The target is a bacterial DUF1499 domain-containing protein.

Target sequence: MIFAGKRPNNLGVNNGRLAACPNSPNCVSSQSTDAIHQIAPLTFNTSPEQAIANLKSVIQSLPRTTIITETQDYLYAEFKSALMGFVDDVEFYLDREANIFHVRSASRLGQSDLGVNRKRIETIRAELQAL

Starting binder sequence: MRRRRGGRVSRRERRKMEKVLKKAGKIIAKIEKLEEYVKKDIDLADQALKAYYVFVYIYNNLDDIPLKEIKEFRRRLKKLLKEIKKLQ

All structures and effects described here are computed, not measured, and come from assessing the interface of each predicted complex.

## Step 1: K79R

K79R, in helix 3 of the binder, is predicted to be tolerated, with essentially no change. Lysine only grazes target L83, and arginine does the same, so one long, positive side chain replaces another at the rim of the interface. The starting design remains the template, the best design so far and the one that receives the next mutation.

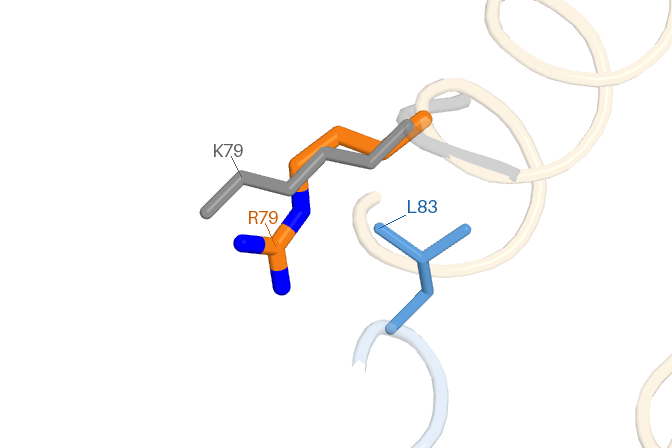
K79R near target L83, with the old side chain in gray, the new one in orange and target residues in blue. These views use one predicted model apiece and draw its polar contacts as dashes; the text counts only contacts that most of the models share.

## Step 2: V54L

V54L, in helix 2, is predicted to boost binding. Valine rests against target I2 and F86, and the longer leucine keeps both while also reaching F3. Binder A51 now meets target F86, and binder E69 meets target I2. Leucine probably fills this hydrophobic patch more completely, and the variant becomes the template.

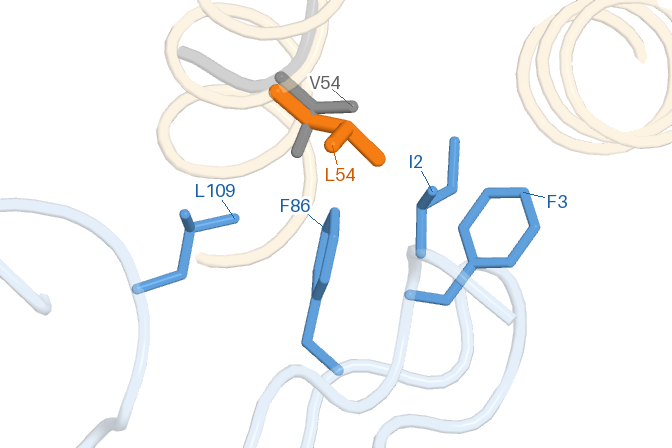
V54L with target I2, F3, F86 and L109.

## Step 3: A51K

The predicted effect of A51K is strongly negative. The methyl group of alanine, on helix 2, lies against target F86, whereas the lysine variant cannot be placed on the target with confidence. A long, charged side chain probably finds neither room nor solvation beside this ring. A51 stays.

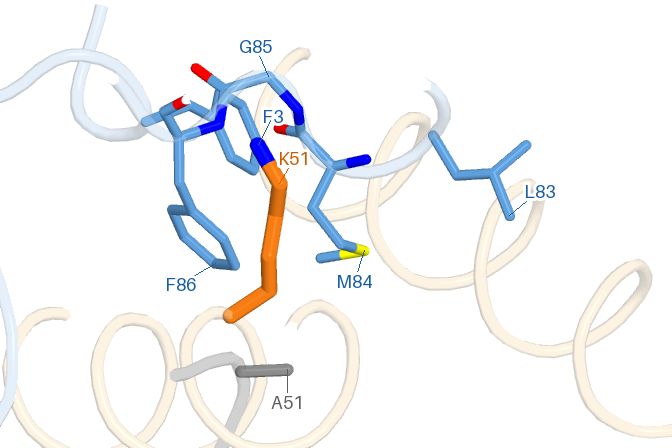
A51K laid onto the template's pose, with target F3, L83, M84, G85 and F86.

## Step 4: Q47M/L77Y

Q47M/L77Y is predicted to destabilize the complex substantially. On helix 2, Q47 hydrogen-bonds to target S81 and to the backbone of L83 and M84. Methionine lies against these residues and F86 but forms none of the bonds. On helix 3, L77 presses against target M84, which tyrosine scarcely reaches. Either loss could account for the result, and neither mutation is kept.

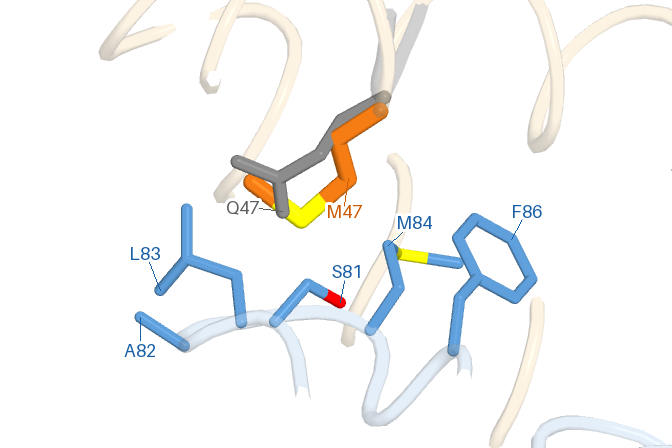
Q47M with target S81, A82, L83, M84 and F86.

## Step 5: K50E

K50E is predicted to be severely damaging. From helix 2, K50 uses its whole side chain: the hydrocarbon stem lies on target F86, while the amino group forms a salt bridge with D88 and a hydrogen bond with S107. The glutamate variant has no reliable bound arrangement, plausibly because it turns attraction to D88 into repulsion. The template keeps K50.

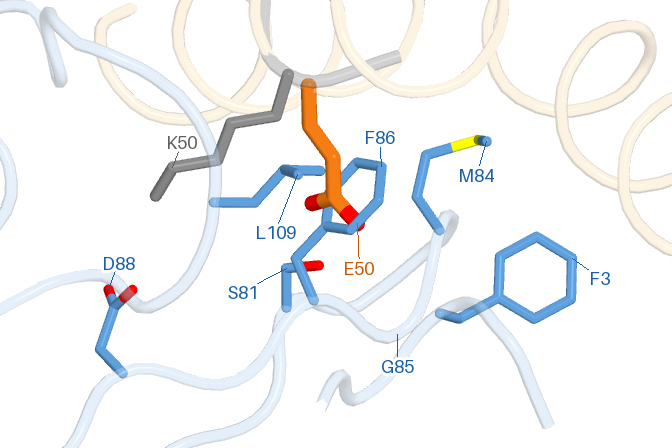
K50E laid onto the template's pose, with target F3, S81, M84, G85, F86, D88 and L109.

## Step 6: L54V/R76K

Together, L54V/R76K are predicted to diminish binding sharply. The return to valine gives up target F3, along with the contacts gained by binder A51 and E69. On helix 3, lysine preserves what R76 does, lying against target F3 and M84 and hydrogen-bonding to the M84 backbone. The drop seems larger than reversing step 2 would explain, so lysine may carry a cost that its contacts do not reveal. The pair is discarded.

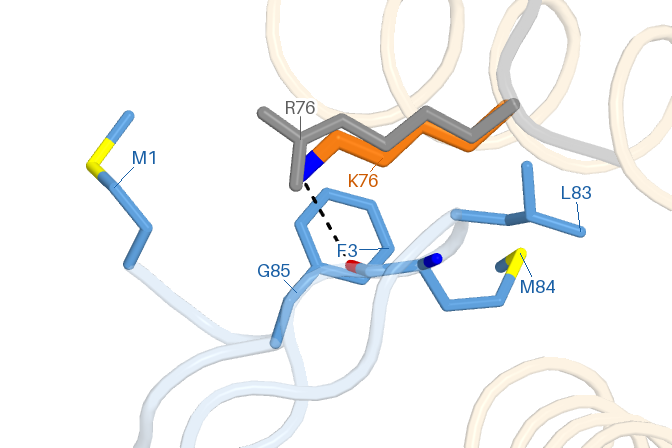
R76K with target M1, F3, L83, M84 and G85.

## Step 7: R76Y

For R76Y, the predicted effect is large and negative. Tyrosine still touches target F3 and M84 and adds M1, but the hydrogen bond to the M84 backbone disappears. Extra ring contact apparently cannot replace a long, flexible side chain that delivers a donor to the main chain. R76 is retained.

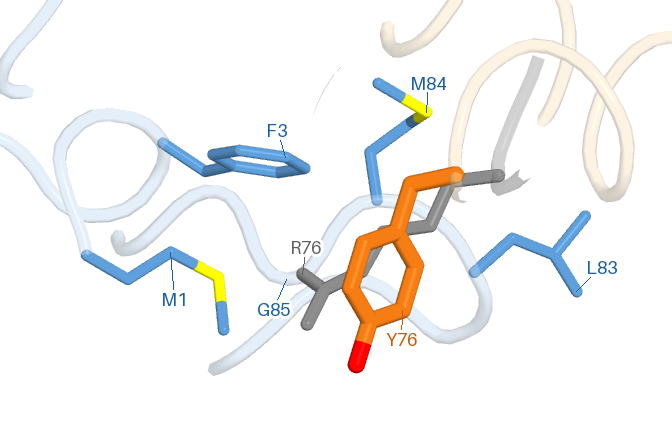
R76Y with target M1, F3, L83, M84 and G85.

## Step 8: Q47F

Q47F is predicted to destabilize the complex greatly. The ring spreads over target S81, A82, L83 and M84 but makes none of glutamine's hydrogen bonds. Binder I42 also loses target K119 and gains V116, and binder L49 loses target S112. Like methionine in step 4, phenylalanine probably covers polar groups without satisfying them, and here the cost traces to position 47 alone. The template is unchanged.

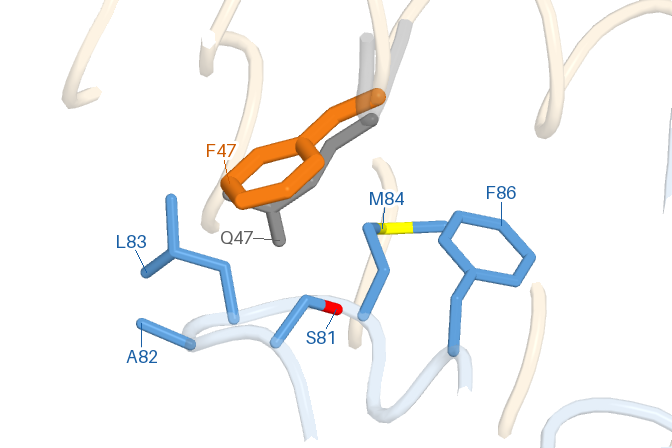
Q47F with target S81, A82, L83, M84 and F86.

## Step 9: R2L/F73Q

R2L/F73Q is predicted to be highly damaging. Binder R2, in a loop, only brushes target I2, and leucine there makes no lasting contact. On helix 3, F73 lies against target F3 and M84, while glutamine holds only F3. Binder L54, I58 and I65 all lose target I2 as well. Replacing an aromatic ring with a polar group in this hydrophobic cluster is the likelier cause, though the mutations are not tested apart. Both are dropped.

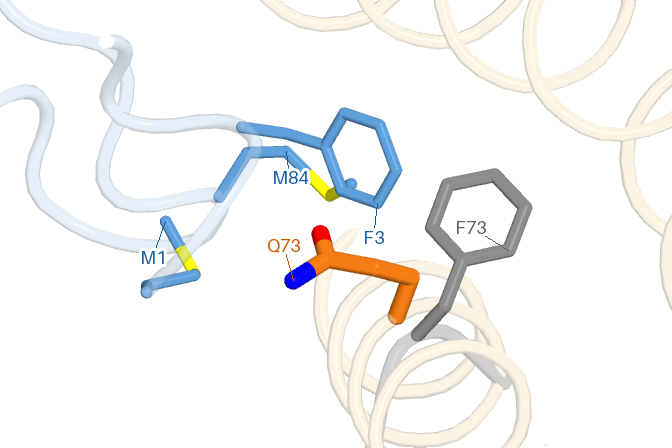
F73Q with target M1, F3 and M84.

## Step 10: Q47N/R76A

With Q47N/R76A, the predicted effect is strongly negative, and no dependable pose emerges. In the template, both binder residues hydrogen-bond to the backbone of the target loop around M84. Asparagine keeps the amide but is one carbon shorter, and alanine has no side-chain donor. The loop may therefore lose both partners at once, although their shares cannot be separated. Q47 and R76 remain.

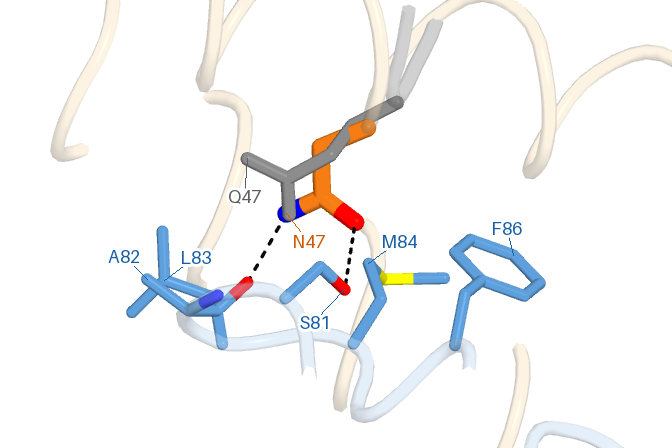
Q47N with target S81, A82, L83, M84 and F86.

## Step 11: D46N

D46N is predicted to diminish binding considerably. D46, on helix 2, touches target D113 and V116 and sits near the like charge of target D88. Asparagine keeps both contacts and removes the apparent repulsion, while binder I42 trades target G115 for V116. These contacts do not explain the loss, and the template keeps its aspartate.

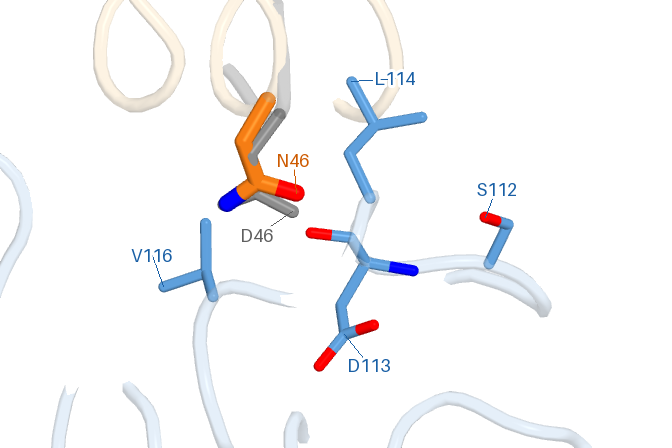
D46N with target S112, D113, L114 and V116.

## Step 12: A51G

A51G is predicted to be tolerated, leaving the design about level with the template. Without the methyl group, the residue hardly touches target F86. Taken with step 3, this suggests that smallness matters more here than the contact itself. With nothing gained, A51 stays.

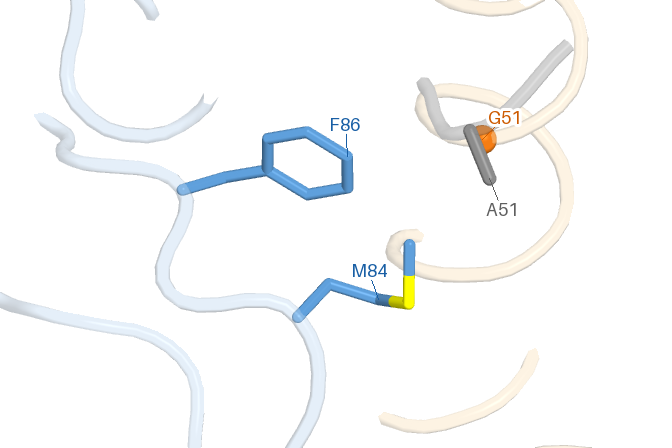
A51G with target M84 and F86.

## Step 13: F73L/L80M

The predicted effect of F73L/L80M, both in helix 3, is negative. Leucine at 73 keeps target F3 but loses M84, as glutamine did. Methionine at 80 keeps target M84 and adds L83, which binder K79 now also touches. The added contacts may fail to make up for the missing ring, but neither mutation is isolated, and neither is carried forward.

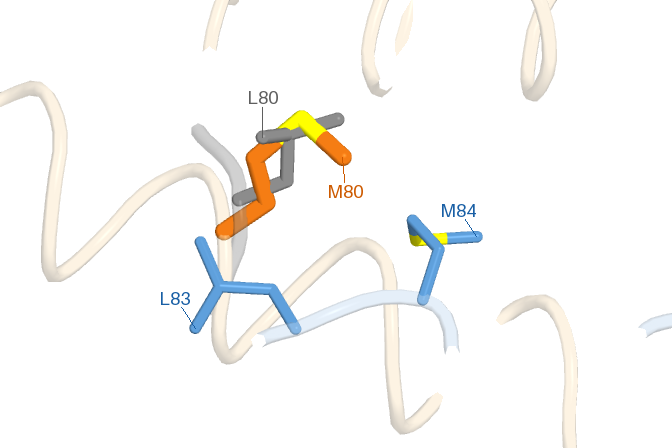
L80M with target L83 and M84.

## Step 14: L54F

L54F is predicted to destabilize the complex. Phenylalanine retains target I2, F3 and F86 and reaches L109, as binder Y53 now does too. However, binder A51 parts from target F86, and binder I58 and I65 part from target I2. The ring seems to displace its neighbors, so leucine, intermediate in size between valine and phenylalanine, is kept.

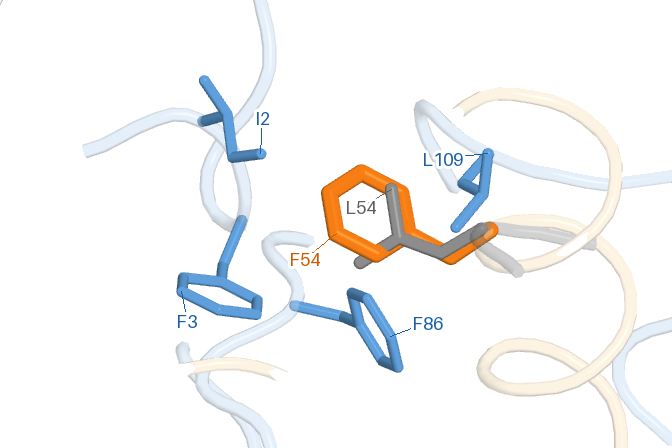
L54F with target I2, F3, F86 and L109.

## Step 15: M1F/L80S

M1F/L80S is predicted to diminish binding. Binder position 1 lies in a loop and has no consistent contact with either side chain. L80 rests on target M84, whereas the small, polar serine touches L83 instead. Reduced hydrophobic cover for M84 is the more plausible explanation, though M1F cannot be excluded. The template stands.

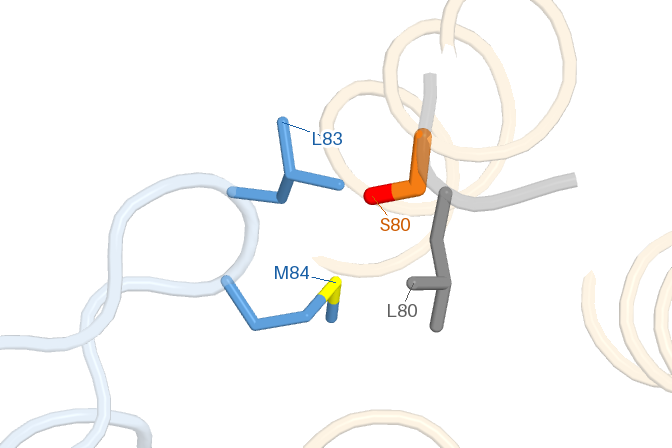
L80S with target L83 and M84.

## Step 16: D43Y/L49E

D43Y/L49E, both in helix 2, is predicted to be advantageous. Tyrosine gives up the salt bridge of D43 with target K119 and lies against V116. Glutamate gives up the contact of L49 with target L114, but stays on S112 and hydrogen-bonds to the backbone of Q111 and S112. Binder A45 now touches target L114, and binder K50 reaches target L109. A carboxylate suits a loop's exposed backbone amides and a ring suits valine, so either mutation may contribute. Both enter the template.

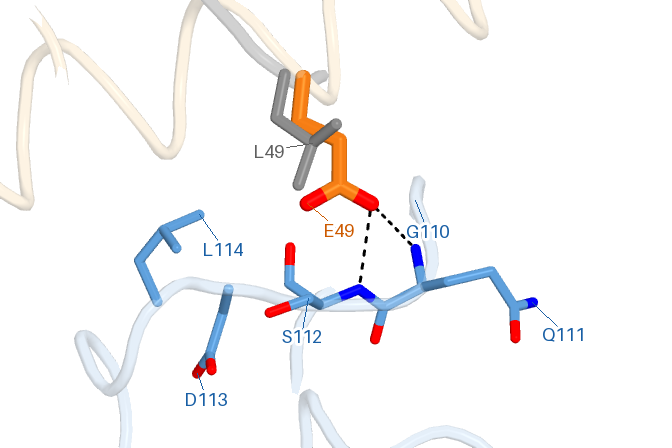
L49E with target G110, Q111, S112, D113 and L114.

## The resulting design

The best design combines D43Y/L49E/V54L. It is predicted to bind far better than the starting design, and its interface is modelled with confidence.

Final binder sequence: MRRRRGGRVSRRERRKMEKVLKKAGKIIAKIEKLEEYVKKDIYLADQAEKAYYLFVYIYNNLDDIPLKEIKEFRRRLKKLLKEIKKLQ

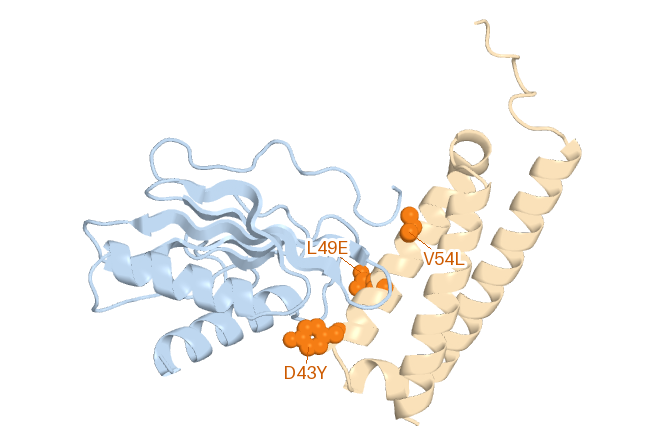
The whole final complex, with the target in pale blue, the binder in pale orange and side chains that differ from the start as orange spheres.

## What the target wants

The predictions favor a binder that covers the hydrophobic surface of target I2, F3, M84 and F86 with closely fitted side chains. Leucine suits binder position 54 better than valine or phenylalanine, and position 51 needs a small residue such as alanine or glycine. F73, L77 and L80 are best kept around target M84, although the evidence for them comes only from paired mutations.

They also favor precise polar partners. Binder Q47 serves target S81 and the L83 and M84 backbone, binder R76 the M84 backbone, and binder K50 target D88 and S107. Aspartate is preferred to asparagine at binder position 46 despite the nearby like charge. Binder Y43 and E49 are favored as a pair, against target V116 and the Q111 and S112 backbone respectively, while position 79 accepts lysine or arginine.

The changes to avoid are reversing the charge at binder position 50, placing a long, charged residue at 51, overfilling 54, and trading the hydrogen bonds of 47 or 76 for more nonpolar contact.